# Fitting a nanobody to the helical face of an HPr phosphocarrier

A surface that mixes charged, polar and oily side chains poses a chemical problem: a binder must cover the hydrophobic groups without stranding the polar ones away from water. The target, an HPr-family phosphocarrier from Cardiobacteriaceae, presents such a surface on its helices and adjoining loops.

Target sequence: MQEKNLTLNNPSGLHARPAKDFVQLAKGFEANVTIVKDGNEYNGKSLMKLLQAGLSKGDQLVLKTDGADEADALEKLADYITNLAE

Starting nanobody: EVQVVESGGGLVQPGGSLRLSCAASGFSLSEGGYGVGWYRQAPGNQHERVAIITAYGLTAYPDSVKGRFTISRDNAKNTGYLQMNSLKSEDTAVYYCATLGVSVSDDDYEYWGQGTQVTVSS

In silico complex, binder last:
Amino acid sequence: MQEKNLTLNNPSGLHARPAKDFVQLAKGFEANVTIVKDGNEYNGKSLMKLLQAGLSKGDQLVLKTDGADEADALEKLADYITNLAE
Amino acid sequence: EVQVVESGGGLVQPGGSLRLSCAASGFSLSEGGYGVGWYRQAPGNQHERVAIITAYGLTAYPDSVKGRFTISRDNAKNTGYLQMNSLKSEDTAVYYCATLGVSVSDDDYEYWGQGTQVTVSS
């Protein structure tokens, strides 16, 4: 299992299109993907759960990956979040 | 009737190239908002991801194939592709394509093909 602390700096946070892209990318990995916000865990491969988390600009989260490709998954998903412009 | 079918596998020498196809039928990749993933499995191993392309064109590759493999899609032909260059014996596996569906209802289905064999051998 690997994890990384991230802050959402883009205007939209992880809503609508950014959330769909994240989930679709996450579903491509074998590792389990978890978003932790305020001590609550959300399935990063579920659009419904991710939208329920309410991830907005300025929010801090922990990205967790656990599985055979956990290192690659963490790198790619964290890069996606860090490089979000919208 | 809803399915994806891989093609383009075969026997090739080290250093060679192959282009795999993932043809979807019974549904639209683009209208359904599906991404495409390519995975491979050698005997006795778990599936390994070799490429992802999202509905919006974002791609991801593991280091083992980065720079050698290129995933693409042609929405007009309802088909995903994997261009494999500079093939090595380690690339020998059955290659599968799968859809990457996303919806707010979480009732997405992943459709997997039956696989196409790629053998890299002198």

All structures and changes in binding described here come from computation, not experiment. Numbering is sequential along each chain and follows no antibody scheme. Each round applies one or more swaps to the working design, the best nanobody so far, and is judged against it.

## 1. Positions 100 and 106

Swapping L to S at position 100 and D to F at position 106 gives a nanobody predicted to bind worse. In the starting CDR3, L100 lies against target G28 and hydrogen-bonds through its backbone to Q24, while binder D106 hydrogen-bonds to target S46. The variant cannot be placed reliably, so its contacts implicate neither swap. The starting design stays.

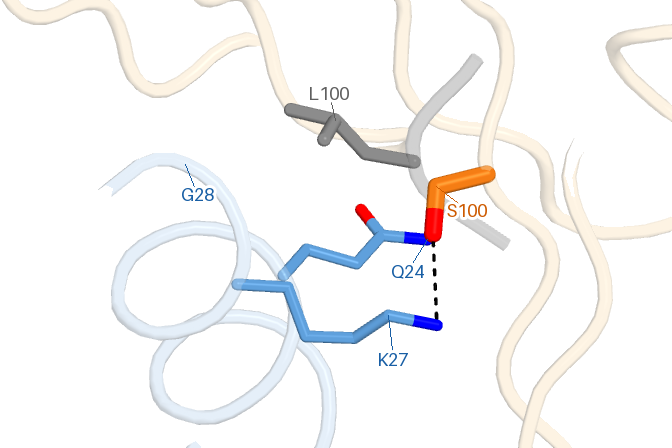
L to S at position 100 near target Q24, K27 and G28, with the old side chain gray, the new one orange and the target's residues blue. Each close-up shows one of several predicted models, with close polar atoms joined by dashes; a bond that most other predictions lack is treated as absent in the text.

## 2. Positions 58 and 107

With L to Y at position 58 and D to N at position 107, the design comes out far ahead in the prediction. In CDR2, tyrosine keeps leucine's contacts with target L25 and Y80 and adds a hydrogen bond to D79. Position 107 has no lasting contact in either form. Elsewhere, binder R49 trades its salt bridge with target D72 for a hydrogen bond to the L25 backbone, and the backbone of binder A55 reaches target D21. The gain may reflect this wider resettling more than any single bond. Both swaps are carried forward.

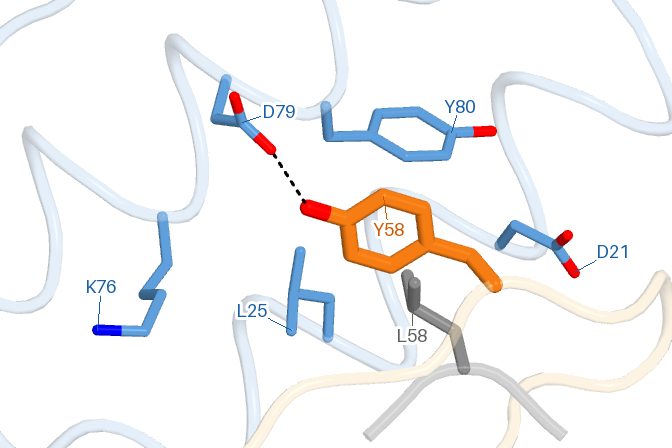
L to Y at position 58, with target D21, L25, K76, D79 and Y80.

## 3. Position 35

The swap of G to A at position 35 is predicted to improve binding. This CDR1 glycine makes a backbone hydrogen bond to target Q24, whereas alanine rests against that residue. The added methyl group probably fills a small gap, and A35 joins the working design.

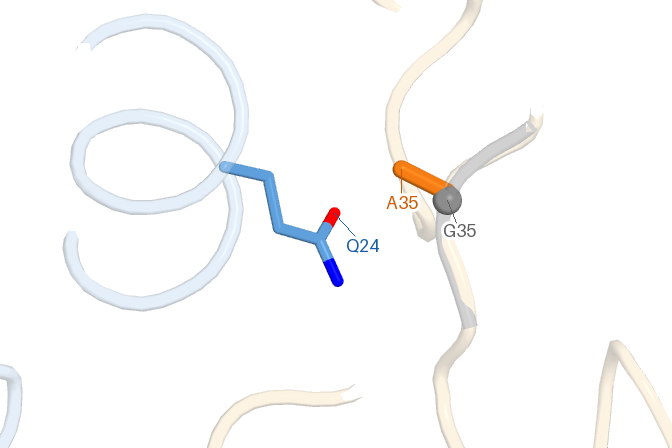
G to A at position 35, beside target Q24.

## 4. Position 56

Changing Y to I at position 56 leaves the design far behind in the prediction. The CDR2 tyrosine spans target R17, K20 and D21, and isoleucine no longer reaches K20. A broad aromatic ring plausibly covers the long stems of arginine and lysine better than a short branched chain can. Y56 stays.

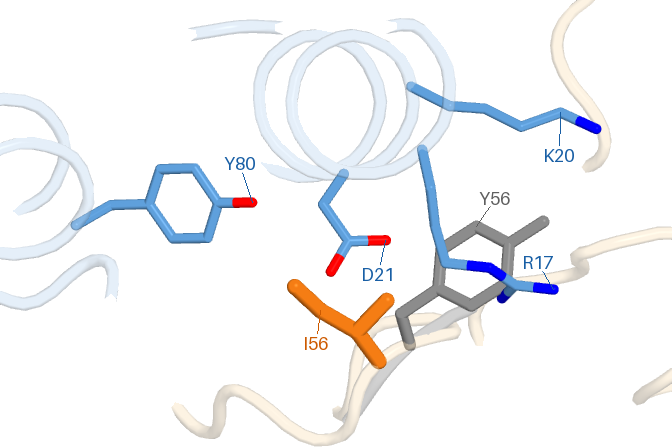
Y to I at position 56, with target R17, K20, D21 and Y80.

## 5. Position 35

With A to L at position 35, the nanobody is predicted to bind far worse. Leucine still meets target Q24, but binder L100 loses its packing there and binder R49 its bond to the target L25 backbone. The space seems too small for leucine, which may wedge the surfaces apart. Alanine is retained.

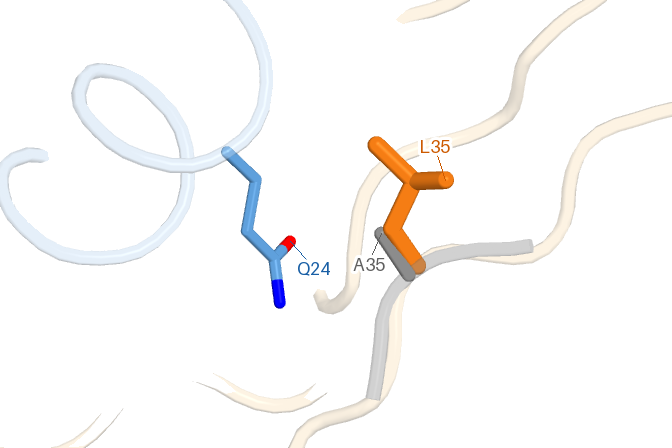
A to L at position 35, beside target Q24.

## 6. Positions 61 and 106

Swapping Y to Q at position 61 and D to E at position 106 leaves predicted binding about level. Either residue at 61 only grazes target K76. Binder E106 keeps the hydrogen bond to target S46, loses that to the L47 backbone and contacts M48, apparently an even exchange. Neither swap is kept.

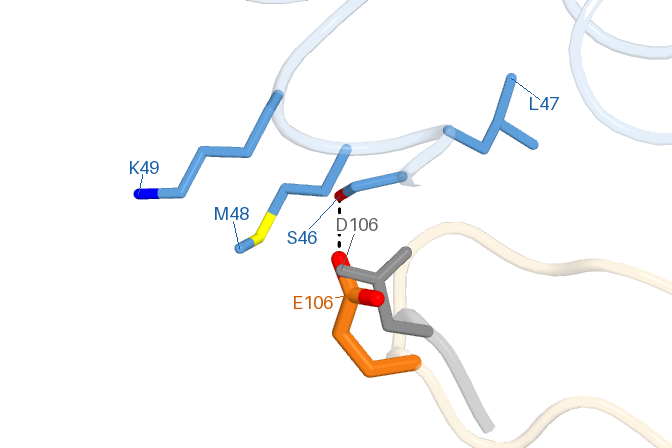
D to E at position 106, with target S46, L47, M48 and K49.

## 7. Positions 55 and 58

Together, A to N at position 55 and Y to V at position 58 come out far behind in the prediction. The backbone at 55 still bonds to target Q24 but releases D21. Valine touches target D21, L25 and Y80 without bonding to D79, and CDR3 contacts shift too. Its small size may cover this patch poorly, although the asparagine could also be responsible. Both are discarded.

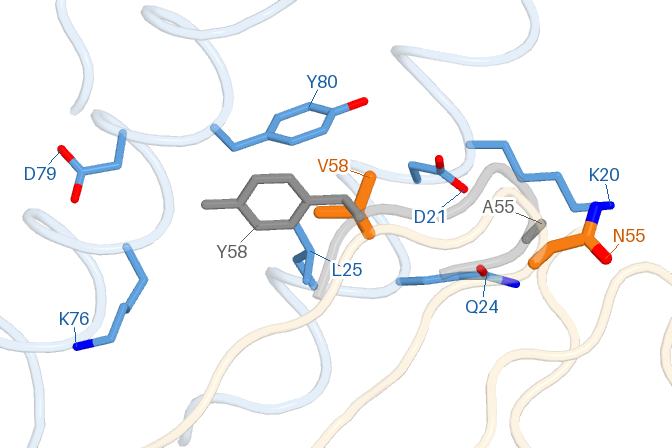
Y to V at position 58 and A to N at position 55, with target residues including D21, Q24, L25, D79 and Y80.

## 8. Positions 102 and 105

The prediction hardly moves for V to L at position 102 with S to L at position 105. Leucine at 102 keeps valine's contacts with target K20, V23 and Q24 and extends to K27 and L47, while position 105 finds no stable partner. Wider contact brings no evident advantage, and the working design stands.

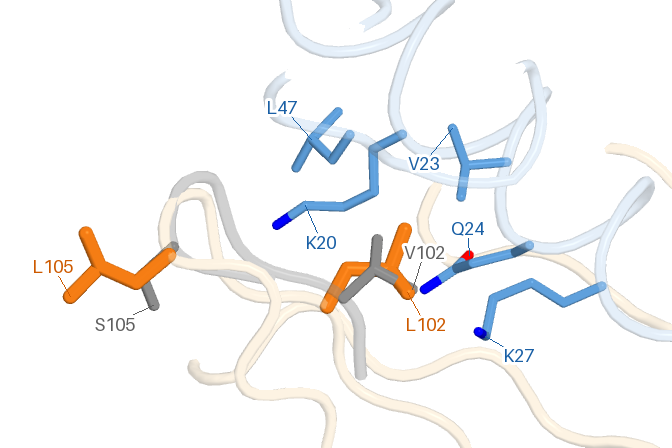
V to L at position 102 and S to L at position 105, with target K20, V23, Q24, K27 and L47.

## 9. Positions 57 and 106

A variant with G to H at position 57 and D to S at position 106 is predicted to bind about equally well. Position 57 only brushes target D21 in either form. Serine gives up aspartate's contacts with target S46 and L47, and binder Y58 loses its bond to target D79. These hydrogen bonds may be worth little because water can replace them. The swaps are not adopted.

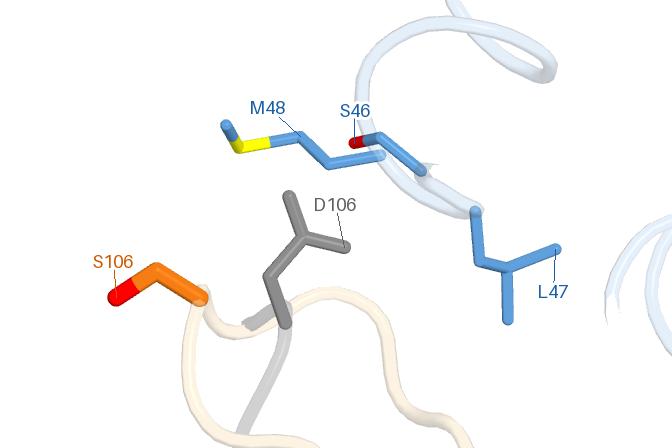
D to S at position 106, with target S46, L47 and M48.

## 10. Positions 54 and 104

Combining T to R at position 54 with V to I at position 104 makes predicted binding far worse. In the working design, T54 nestles against target D21 and hydrogen-bonds to it, while binder V104 touches target L47. The variant has no dependable modelled placement. Arginine might be too long despite the nearby negative charge, but its effect is not isolated. Neither swap survives.

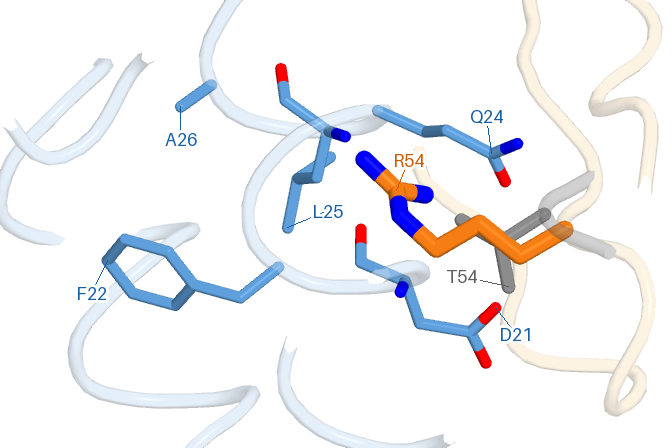
T to R at position 54, with the variant laid onto the earlier design's pose beside target D21, F22, Q24, L25 and A26.

## 11. Positions 60 and 101

With A to L at position 60 and G to M at position 101, the design comes out ahead in the prediction. Where alanine scarcely reaches the target, leucine sits against its L25, F29 and K76. Position 101 only skims target Q24, before and after. Binder D63 gains a salt bridge with target K76, while binder Y58 loses its bond to target D79. Fuller hydrophobic cover at 60 is a plausible cause, though methionine may contribute. Both swaps enter the working design.

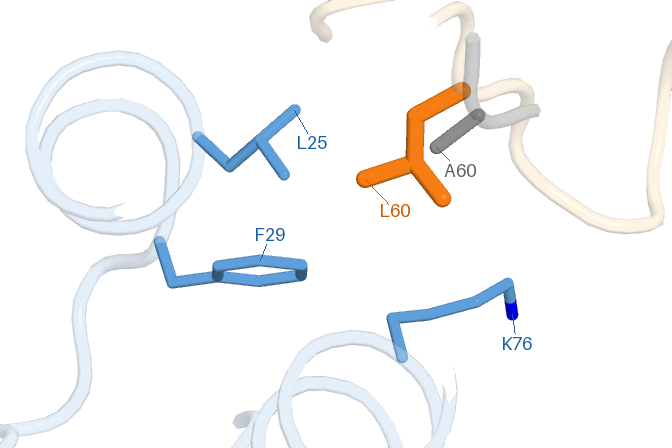
A to L at position 60, with target L25, F29 and K76.

## 12. Position 102

Swapping V to H at position 102 yields a design predicted to bind far worse. Histidine retains contact with target V23, Q24 and K27 but loses K20, and binder L100 loses its hold on target Q24 and K27. The rigid polar ring probably disturbs a stretch of CDR3 that accommodates valine or leucine. V102 remains.

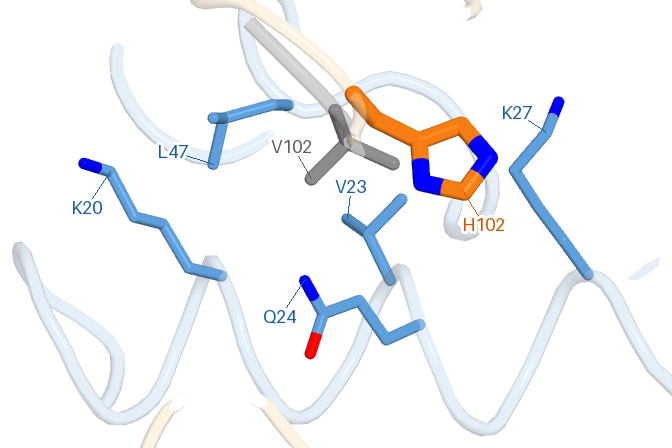
V to H at position 102, with target K20, V23, Q24, K27 and L47.

## 13. Positions 35 and 55

The pairing of A to K at position 35 and A to L at position 55 falls far behind in the prediction. Beforehand, binder A35 touches target Q24, and the backbone at 55 bonds to target D21 and Q24. No trustworthy arrangement emerges for the variant. Crowding by lysine would agree with round 5, but the swaps cannot be separated here. Both alanines stay.

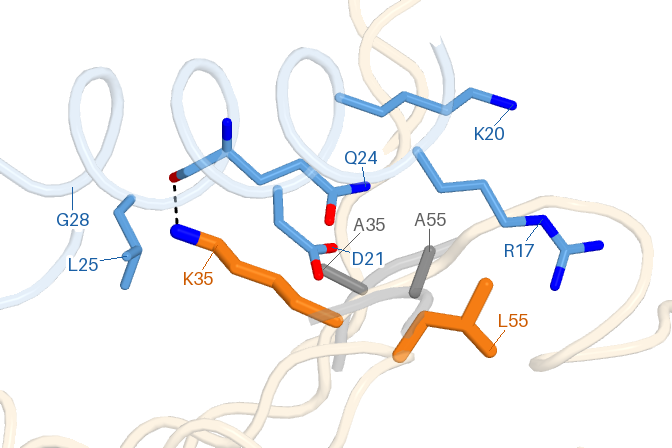
A to K at position 35 and A to L at position 55, with target R17, K20, D21, Q24, L25 and G28.

## 14. Positions 56 and 100

Predicted binding is far worse after Y to K at position 56 and L to Q at position 100. Lysine loses the ring's contact with target K20 and brings a positive charge close to R17, while binder A55 loses its backbone bonds to the target. Glutamine preserves leucine's contacts with target Q24 and K27, so position 56 is the likelier cause. The pair is dropped.

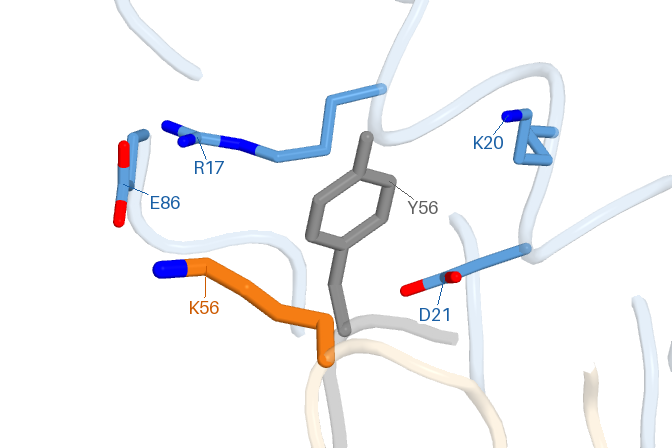
Y to K at position 56, with target R17, K20, D21 and E86.

## 15. Positions 55 and 103

Swapping A to G at position 55 and S to R at position 103 produces a near tie in the prediction. Glycine keeps the bonds to target D21 and Q24, which need only a backbone, and residue 103 remains at the fringe of target L47. The working design is unchanged.

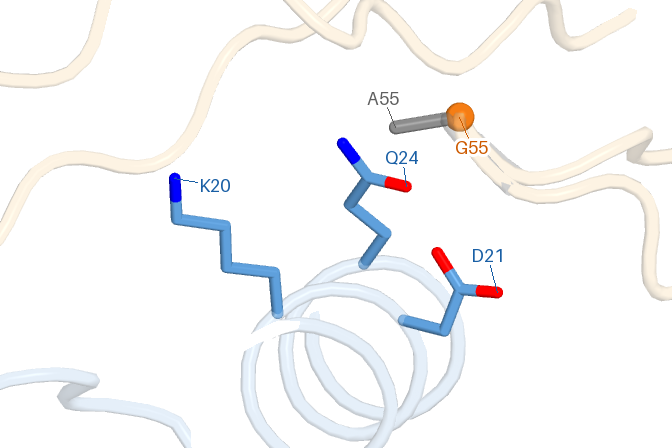
A to G at position 55, with target K20, D21 and Q24.

## 16. Position 55

With A to Y at position 55, the nanobody is predicted to bind much as before. Tyrosine keeps the backbone bond to target Q24, loses that to D21 and leans on K20. Gains and losses appear to balance, and alanine stays.

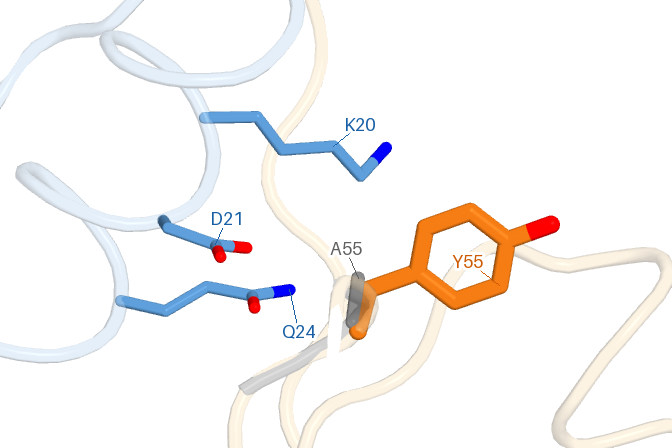
A to Y at position 55, with target K20, D21 and Q24.

## 17. Position 58

The swap of Y to I at position 58 makes little difference to predicted binding. Isoleucine covers target L25 and Y80 and also touches D21, although binder A55 loses its bond there. Tyrosine's bond to target D79 is already absent, so a bulky hydrocarbon apparently suffices in this setting. Y58 is retained.

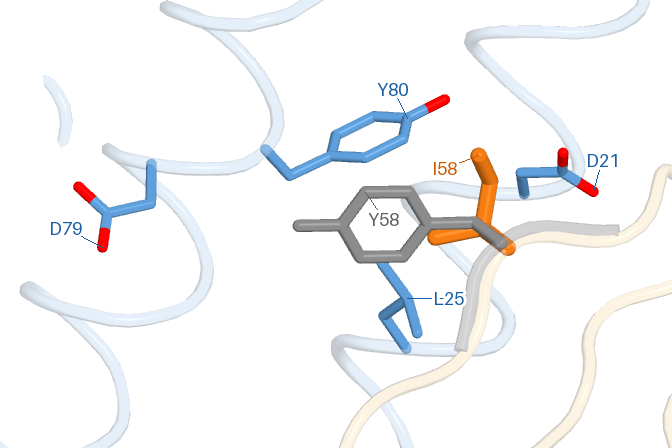
Y to I at position 58, with target D21, L25, D79 and Y80.

## The resulting design

The best design overall comes from round 11 and is predicted to bind far better than the start. It carries G to A at position 35, L to Y at position 58, A to L at position 60, G to M at position 101 and D to N at position 107.

Final sequence: EVQVVESGGGLVQPGGSLRLSCAASGFSLSEGGYAVGWYRQAPGNQHERVAIITAYGYTLYPDSVKGRFTISRDNAKNTGYLQMNSLKSEDTAVYYCATLMVSVSDNDYEYWGQGTQVTVSS

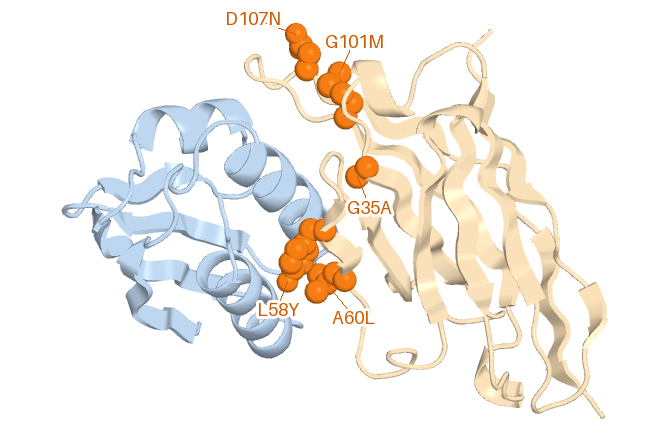
The whole final complex, with the target pale blue, the binder pale orange and the side chains that differ from the start as orange spheres.

## What this target wants from a binder

The predictions favor a close fit along the target helix from R17 to G28. Backbone groups at binder positions 33, 55, 56 and 100 hydrogen-bond to target D21 or Q24. Around them, the favored side chains are alanine at 35, an aromatic tyrosine at 56 and an aliphatic residue at 102. Substantial hydrophobic residues at binder 58 and 60 cover target L25, F29 and Y80, while binder D63 and D108 pair with target K76 and K27 respectively. Binder T54 and L100 seem worth preserving, though each is tested only alongside another swap.

The predictions disfavor bulk at binder position 35, loss of the ring at 56 and histidine at 102, and probably also positive charge beside target R17. Binder positions 57, 61, 103, 105 and 106 accept some substitutions without predicted gain, as does 55 with glycine or tyrosine. Overall, the modelled interface seems to reward well-sized side chains at its center more than additional hydrogen bonds at its edge.